# Design review: a minibinder for a Weissella HK97 gp10 family protein

The target is a phage protein of the HK97 gp10 family from Weissella.

Target sequence: MADLYNDDDFGKLLDDWLDNVEAVSSQLSPEEQAEITKAGADVYADKLEKATHEKHYRDGVDEELHLVDDVKSQNTNLGGEIDGSSTVGFGEKAYIARFLNNGTKFMKGDHFVENTRQESIDDILTAEAIAYKKRIDEAQS

Starting binder sequence: MTREERKEKIKEKIEELEKKLKKLKEQYKKEYEKAYKKAEETGDYLYIYGGNPKLENLLKKIAITKIKIEALKELL

Folding the sequences together gives this model.
Amino acid sequence: MADLYNDDDFGKLLDDWLDNVEAVSSQLSPEEQAEITKAGADVYADKLEKATHEKHYRDGVDEELHLVDDVKSQNTNLGGEIDGSSTVGFGEKAYIARFLNNGTKFMKGDHFVENTRQESIDDILTAEAIAYKKRIDEAQS
Amino acid sequence: MTREERKEKIKEKIEELEKKLKKLKEQYKKEYEKAYKKAEETGDYLYIYGGNPKLENLLKKIAITKIKIEALKELL
């Protein structure tokens, strides 16, 4: 890429190089893709646990399962199938998270789930990009 | 082509990809809101991240676009 080219040749070389990056990134099996999306899911799950603890943890309450302990991350779709996606959500206490997030007739929701997601999206995508780049580097070596 | 002319072409491509990235992130937000609203109406588990092919396809496009931007920045 250090060689001097005319304008049209350099543009084409750049586009071809970028197309190759995309092609290699797109050749992963569903299992491999799920590992990459799991890297992003784990980042979001950690951020969601922190937000849940900061906003909705009741210290000193005797509960067998706190909401913060119910954040789940899995390398499958919602149905448990390996299809390249990963899933983050609440388990048995998902209905509590829904009430706190969306609100009820008697309580205004704070939308902590989607706010955390928006605040975390760049970190999530960075983790996925790092995992993708690692696979690309391994595939090309 | 000079080294400075090559760098300017690279910067132009980066700007193009950054605009695409912004659009994709906006699309992701819209599709997430649709999926969340549908899950609310049906009483399904709350989809917080992933588990939806349309959302995952947008995240893949976003990740690949970020990879392209980072690769181009290494050439500057």
């Amino acid at each position: 890429m250090a060689d001097l080219y005319n304008d049209d040749d350099f543009g084409k070389l750049l586009d071809d190089w970028l197309d190759n990056v995309e092609a290699v990134s797109s050749q992963l099996s569903p299992e491999e893709q799920a590992e990459i999306t799991k890297a992003g899911a784990d980042v979001y799950a950690d951020k969601l646990e922190k937000a849940t603890h900061e906003k909705h943890y009741r210290d000193g309450v005797d509960e067998e399962l706190h909401l913060v302990d119910d954040v789940k991350s899995q390398n499958t779709n919602l149905g448990g199938e390996i299809d390249g996606s990963s899933t983050v959500g609440f388990g048995e206490k998902a209905y509590i998270a829904r009430f706190l997030n969306n609100g009820t007739k008697f309580m205004k929701g704070d939308h902590f789930v989607e706010n955390t997601r928006q605040e975390s999206i760049d970190d999530i995508l960075t983790a996925e990009a790092i995992a993708y780049k690692k696979r690309i580097d391994e595939a090309q070596s | 082509m000079t080294r400075e002319e090559r760098k300017e072409k690279i910067k132009e491509k980066i700007e193009e990809l950054e605009k695409k990235l912004k659009k994709l992130k906006e699309q992701y937000k819209k599709e997430y809101e649709k999926a969340y609203k549908k899950a609310e109406e049906t009483g399904d588990y709350l989809y917080i991240y992933g588990g939806n092919p349309k959302l995952e396809n947008l995240l893949k496009k976003i990740a690949i676009t970020k990879i392209k931007i980072e690769a181009l920045k290494e050439l500057l």

All structures here are models, and every effect on binding is a computed estimate that no experiment has checked.

## 1. K25N and E56T

Status of K25N with E56T: predicted affinity stays about level with the starting design, which is the initial reference. That design has no reliable placement on the target, so there are no old contacts to compare. In the candidate, N25 on binder helix 1 only grazes target L125, and T56 on helix 3 grazes target Q33 and S85. Neither mutation is kept.

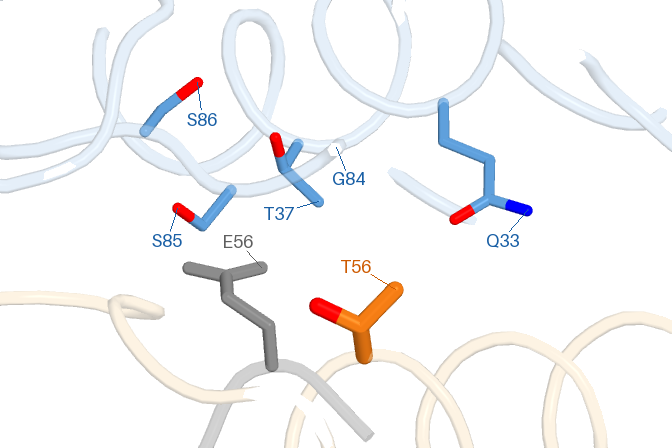
E56T near target Q33 and S85, with the old side chain in gray, the new one in orange and target residues in blue. These views use one predicted model apiece and draw its polar contacts as dashes; a bond that most other predictions lack is treated as absent in the text.

## 2. Y32D and K68W

Note re Y32D with K68W: the pair leaves modelled affinity about as it is. Binder D32 on helix 1 forms a salt bridge with target R117, while W68 on helix 3 lies against target L18 and E22. Both contacts are chemically reasonable, yet they bring no evident advantage, and the reference stands.

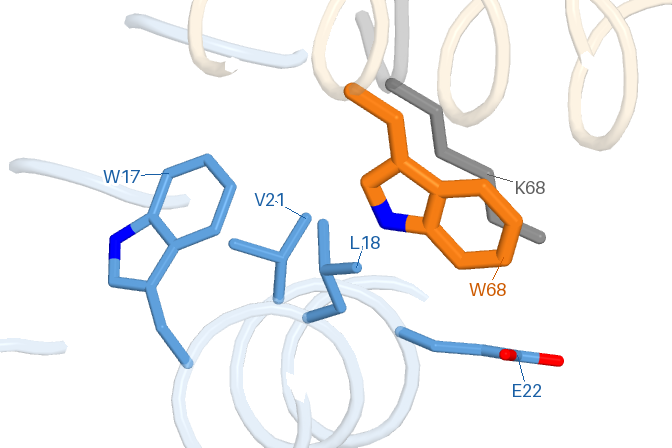
K68W with target W17, L18, V21 and E22.

## 3. R6M, K9V, Y28Q and K66Y

Judged against the reference, the candidate with R6M, K9V, Y28Q and K66Y has a predicted hold that is neither firmer nor looser. On binder helix 1, M6 and V9 meet target F10, V9 also meets target D7, and Q28 finds no lasting partner. Y66 on helix 3 rests against target A129. Nonpolar side chains suit a phenylalanine ring, but that is not enough here, and the set is dropped.

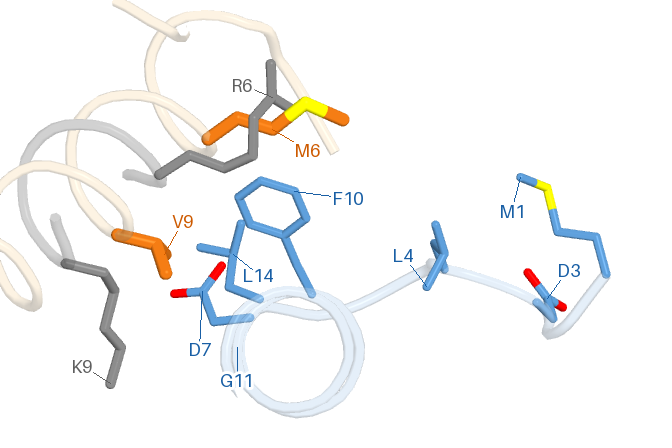
K9V and R6M with target D7, F10 and their neighbours.

## 4. E40R, Y45R, I48E and Y49E

Status of E40R, Y45R, I48E and Y49E: computed affinity is essentially unchanged. R40 on binder helix 1 pairs with target E114. On helix 2, R45 and E48 make only glancing contacts, while E49 forms a backbone hydrogen bond with target S86 and a salt bridge with target R117. It also sits near target E128, whose like charge may offset those gains. The reference stays.

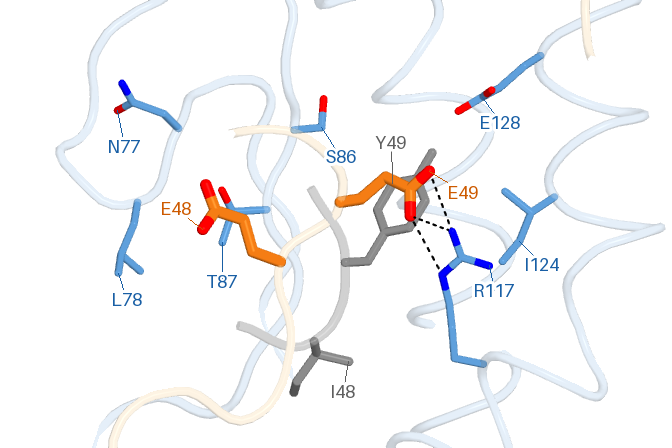
Y49E and I48E with target S86, R117 and E128.

## 5. R6M, Y28Q, Y32F and I62Q

Note re R6M, Y28Q, Y32F and I62Q: together they leave expected affinity where it was. Binder M6 lies against target A2, D3 and F10, and binder F32 against target E114 and R117. Binder Q28 skims target R117 and I121, and Q62 on helix 3 meets target L125. These contacts yield no clear benefit, and nothing carries forward.

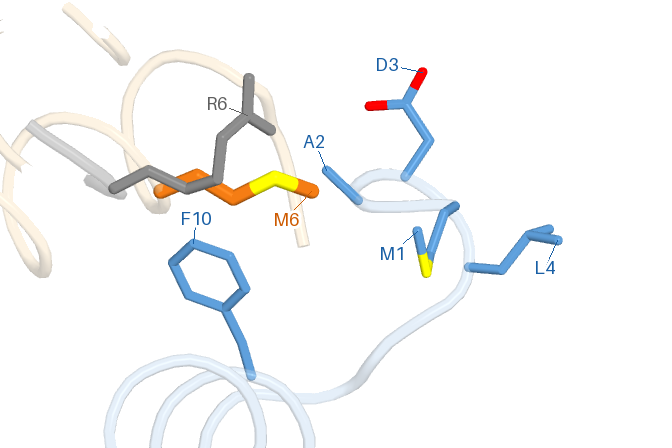
R6M with target A2, D3 and F10.

## 6. M1W

Judged against the reference, M1W makes no appreciable difference to the predicted hold. The mutation puts a large aromatic side chain in the binder's N-terminal loop. With either residue the binder's placement is uncertain, so there are no contacts to interpret. Methionine stays.

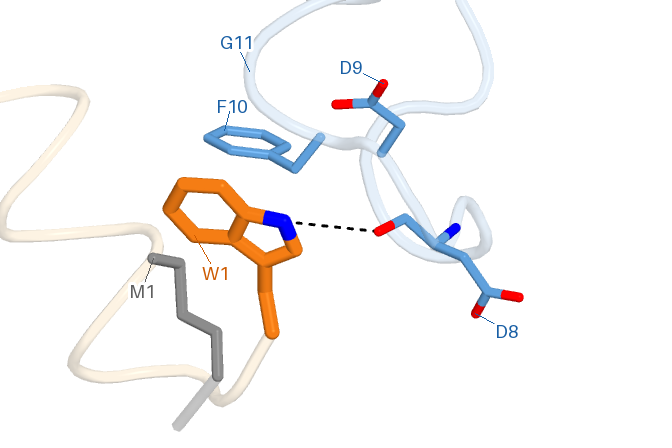
M1W near target D8, D9, F10 and G11, with the old binder laid onto the new pose.

## 7. K9V, I48L, I62R and A63L

Status of K9V, I48L, I62R and A63L: predicted affinity is greatly improved, and this candidate becomes the reference. On binder helix 3, R62 forms a salt bridge with target D122 and lies along target L125, while L63 nestles against target L125, E128 and A129. Binder V9 meets target F10, and L48 on helix 2 brushes target E114.

A charge pair beside a larger nonpolar side chain plausibly anchors helix 3, but no mutation is isolated. K9V also appears in candidate 3, without a gain.

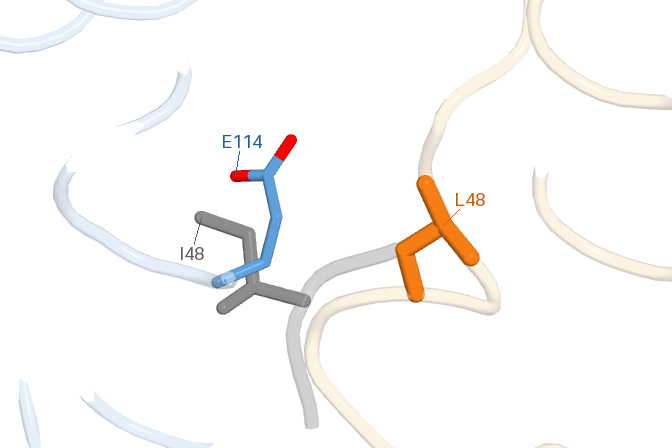
I48L beside target E114, with the old binder laid onto the new pose.

## 8. K25Y, Y28I, Y32H and Y36T

Note re K25Y, Y28I, Y32H and Y36T: this helix 1 set sharply weakens modelled affinity. In the reference, binder K25 pairs with target D122, and binder Y28 hydrogen-bonds to target Q118 while resting against it and I121. Binder Y32 also leans on target Q118, and binder Y36 skims target H111 and E114. The candidate has no dependable placement and is rejected. This helix face appears important, though the four effects cannot be separated.

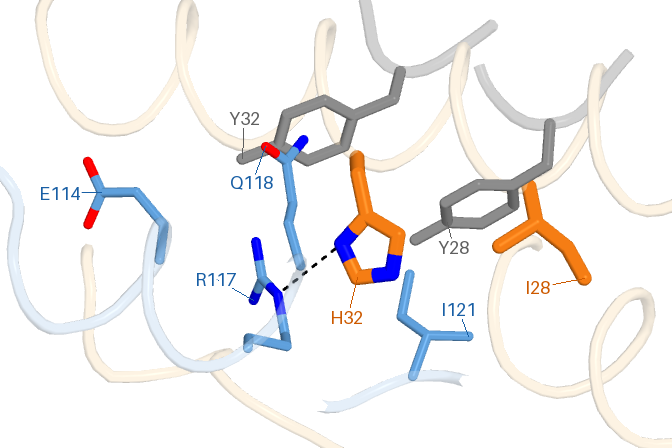
Y32H and Y28I with target E114, R117, Q118 and I121.

## 9. Y49M

Judged against the reference, the Y49M variant's predicted hold is firmer, and it becomes the new reference. The tyrosine on binder helix 2 hydrogen-bonds to target N101 and N102 and touches target V113. Methionine gives up those bonds, keeps the V113 contact and adds a hydrogen bond from its backbone to target R117. A flexible nonpolar chain may fit here more easily than a rigid ring.

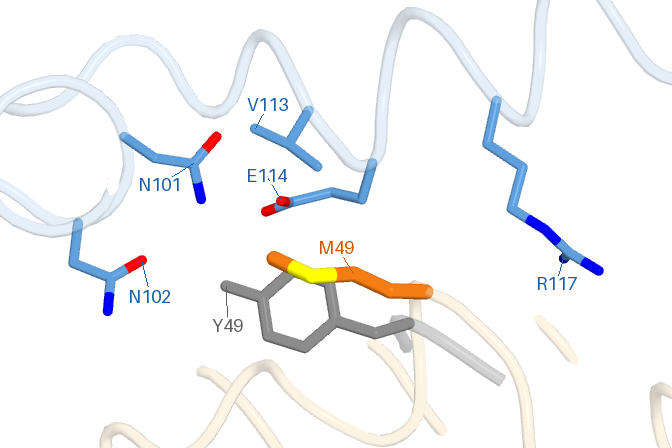
Y49M with target N101, N102, V113 and R117.

## 10. K25E

Status of K25E: computed affinity is diminished. The lysine on binder helix 1 now makes only marginal contact with target D122, but glutamate puts a negative charge near that same aspartate. Repulsion is the likely cost, suggesting that charge matters even where contact is slight. The binder keeps K25.

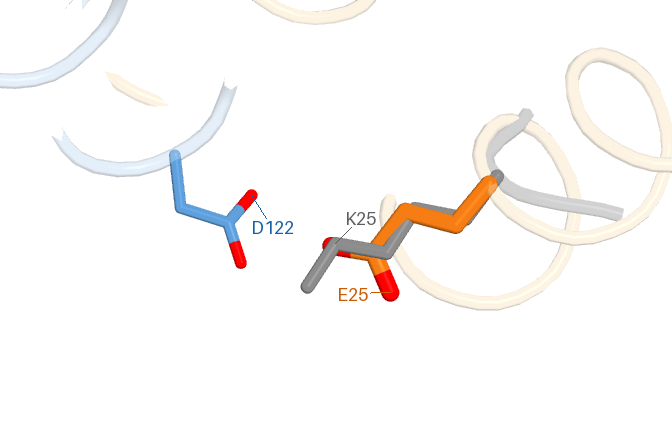
K25E beside target D122.

## 11. L21A and E26K

Note re L21A with E26K: predicted affinity remains much the same. Neither position on binder helix 1 has a steady target partner, before or after. Elsewhere, the changes include new contacts from binder M49 to target Y44 and R117, and loss of the salt bridge between binder E56 and target R117. Gains and losses may cancel, and the reference is unchanged.

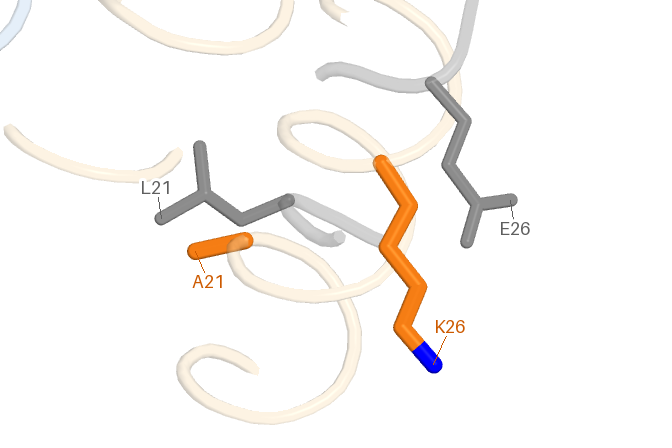
L21A and E26K, with no target residue near enough to be drawn.

## 12. R6I and R62K

Judged against the reference, the candidate with R6I and R62K has a looser modelled hold and is set aside. Binder I6 still meets target F10, and binder K62 keeps both the salt bridge to target D122 and the contact with L125, so the local contacts do not explain the drop. Farther away, binder Y28 loses target I121, binder M49 loses target V113, and binder E74 approaches the like-charged target D137. Either mutation could be responsible.

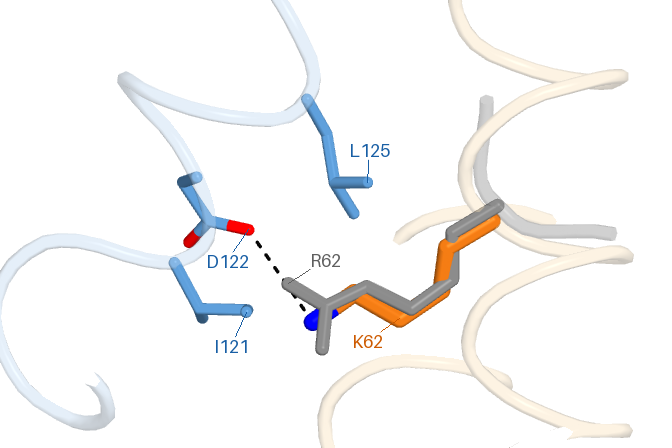
R62K with target I121, D122 and L125.

## 13. K13E, I64R, K66E and E74L

Status of K13E, I64R, K66E and E74L: predicted affinity falls steeply, and none is kept. On binder helix 1, K13E turns a salt bridge with target D15 into a like-charge encounter. On helix 3, I64R loses contact with target Y132, and E74L trades a salt bridge with target K133 for simple packing. Binder E66 stays against target L125 and hydrogen-bonds to the backbone of T126. The broken charge pairs and lost aromatic contact probably share the cost.

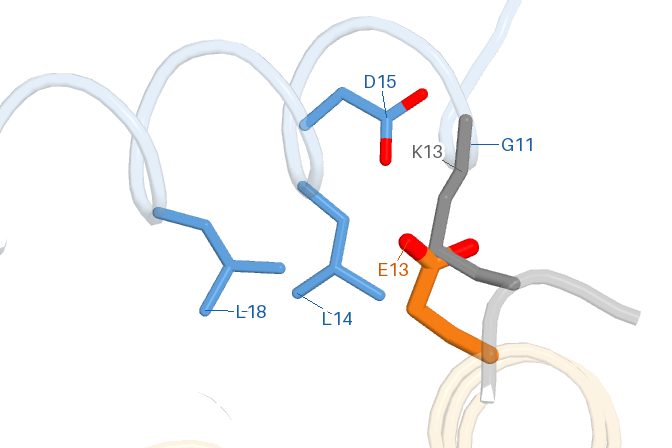
K13E with target G11, L14, D15 and L18.

## 14. Y45H

Note re Y45H: it weakens expected affinity. On binder helix 2, both tyrosine and histidine lie against target H111, while the backbone hydrogen bond from binder M49 to target R117 disappears. The smaller, more polar ring may support this helix less well, although its own contact gives little explanation. Tyrosine stays.

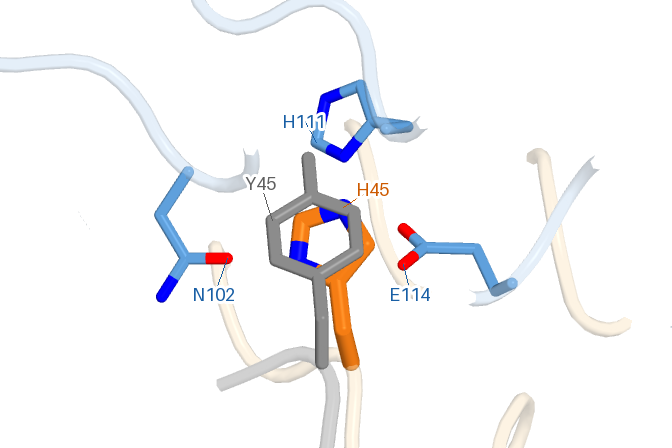
Y45H with target N102, H111 and E114.

## 15. Y32H and L59M

Judged against the reference, Y32H with L59M gives a looser predicted hold, and both are dropped. Binder H32 keeps the contact with target Q118, and M59 on helix 3 reaches target L125 as well as I121. However, target R117 loses its salt bridge with binder E56 and its hydrogen bond with the backbone of binder M49. Candidate 11 loses both without a penalty, so they are at most a partial explanation.

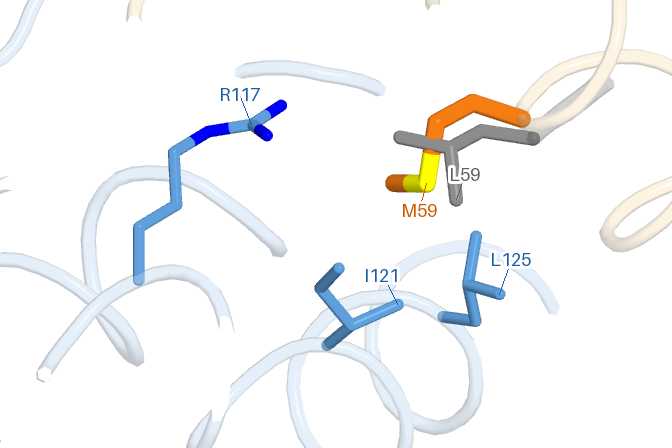
L59M with target R117, I121 and L125.

## 16. Y36K and K61Q

Status of Y36K with K61Q: modelled affinity is much improved, making this the new reference. Y36 on binder helix 1 only skims target H111 and E114, and its lysine replacement has no lasting contact. Position 61 on helix 3 has none in either form.

Elsewhere, binder Y45 gains target N102, binder K66 moves from target L125 to A129, and binder M49 loses its backbone bond to target R117. These small shifts do not account for so large a gain. A lysine near the acidic target E114 might help at a distance, but that is conjecture.

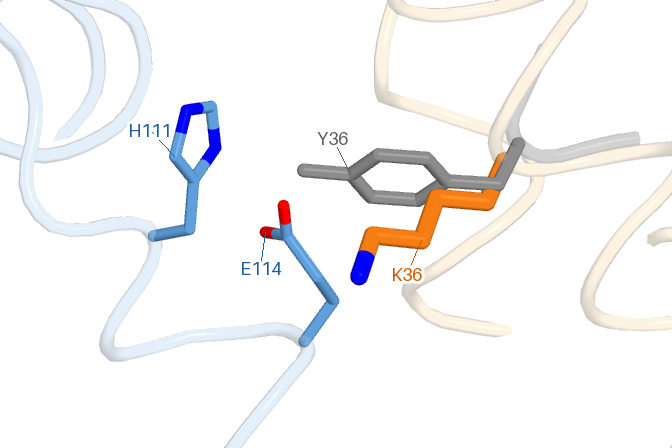
Y36K with target H111 and E114.

## 17. L59Q and R62M

Note re L59Q with R62M: this helix 3 pair greatly weakens predicted affinity and is rejected. Binder Q59 exchanges leucine's contacts with target I121 and L125 for a hydrogen bond to target E128. Binder M62 still touches target L125 but cannot form the salt bridge to D122. The binder shifts, its Y28 leaves target Q118, and its K25 takes up target D122. Losing nonpolar packing and a neighbouring charge pair together probably unseats the helix.

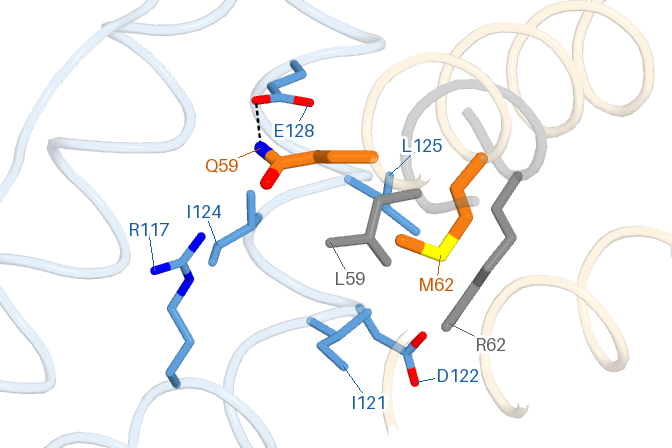
L59Q and R62M with target I121, D122, L125 and E128.

## 18. E74P

Judged against the reference, the E74P variant's computed hold is looser. The glutamate near the end of binder helix 3 forms a salt bridge with target K133, whereas proline has no stable partner. Proline also lacks the backbone NH that a helix uses for hydrogen bonding, so fraying may add to the loss. Glutamate stays.

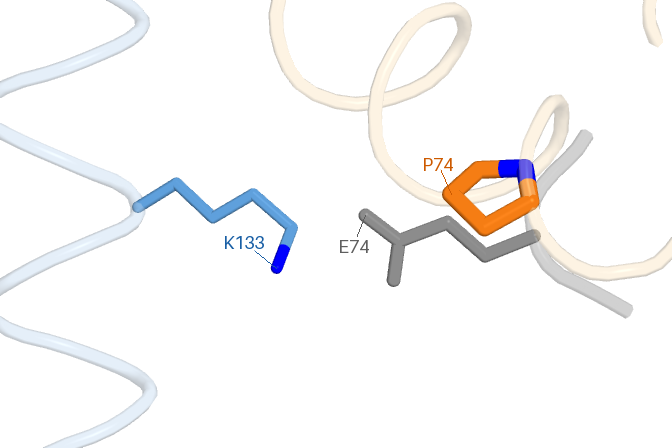
E74P beside target K133.

## The resulting design

Candidate 16 is the best overall. It carries K9V, Y36K, I48L, Y49M, K61Q, I62R and A63L, has a confidently modelled interface, and is predicted to bind far better than the starting design.

Final binder sequence: MTREERKEVIKEKIEELEKKLKKLKEQYKKEYEKAKKKAEETGDYLYLMGGNPKLENLLKQRLITKIKIEALKELL

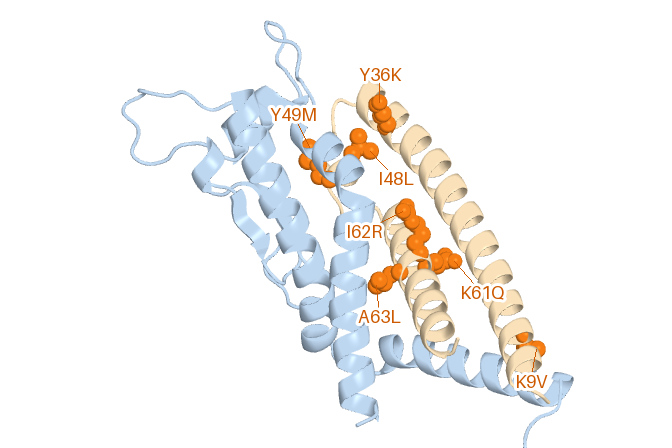
The final complex, with the target in pale blue, the binder in pale orange and side chains that differ from the start as orange spheres.

## What this target wants from a binder

The predictions favor nonpolar side chains along binder helix 3, flanked by complementary charges. Binder L59 and L63 cover target I121, L125 and A129, while binder I64 and I67 meet target Y132. Around them, binder E56, R62, K68 and E74 pair with target R117, D122, E22 and K133, respectively. Of these bridges, only the one at position 74 is probed by a single mutation. Binder A71, L72 and L75 cover target W17 and L18, though they are never varied.

On binder helix 1, the models favor nonpolar contact from V9 and I10 to target F10, a positive K13 opposite target D15, and tyrosines at 28 and 32 against target Q118. That evidence comes from modelled contacts and grouped mutations. On helix 2, single mutations support methionine over tyrosine at 49, beside target V113, and tyrosine over histidine at 45, beside target H111. Binder K36 and Q61 are favored as a pair, for reasons the contacts leave open.

The predictions argue against acidic side chains facing target D15 or D122, proline at binder position 74, and removing the binder's leucine at 59 together with its charge at 62. Even mild-looking substitutions deserve caution, since several candidates keep their local contacts and still lose predicted affinity.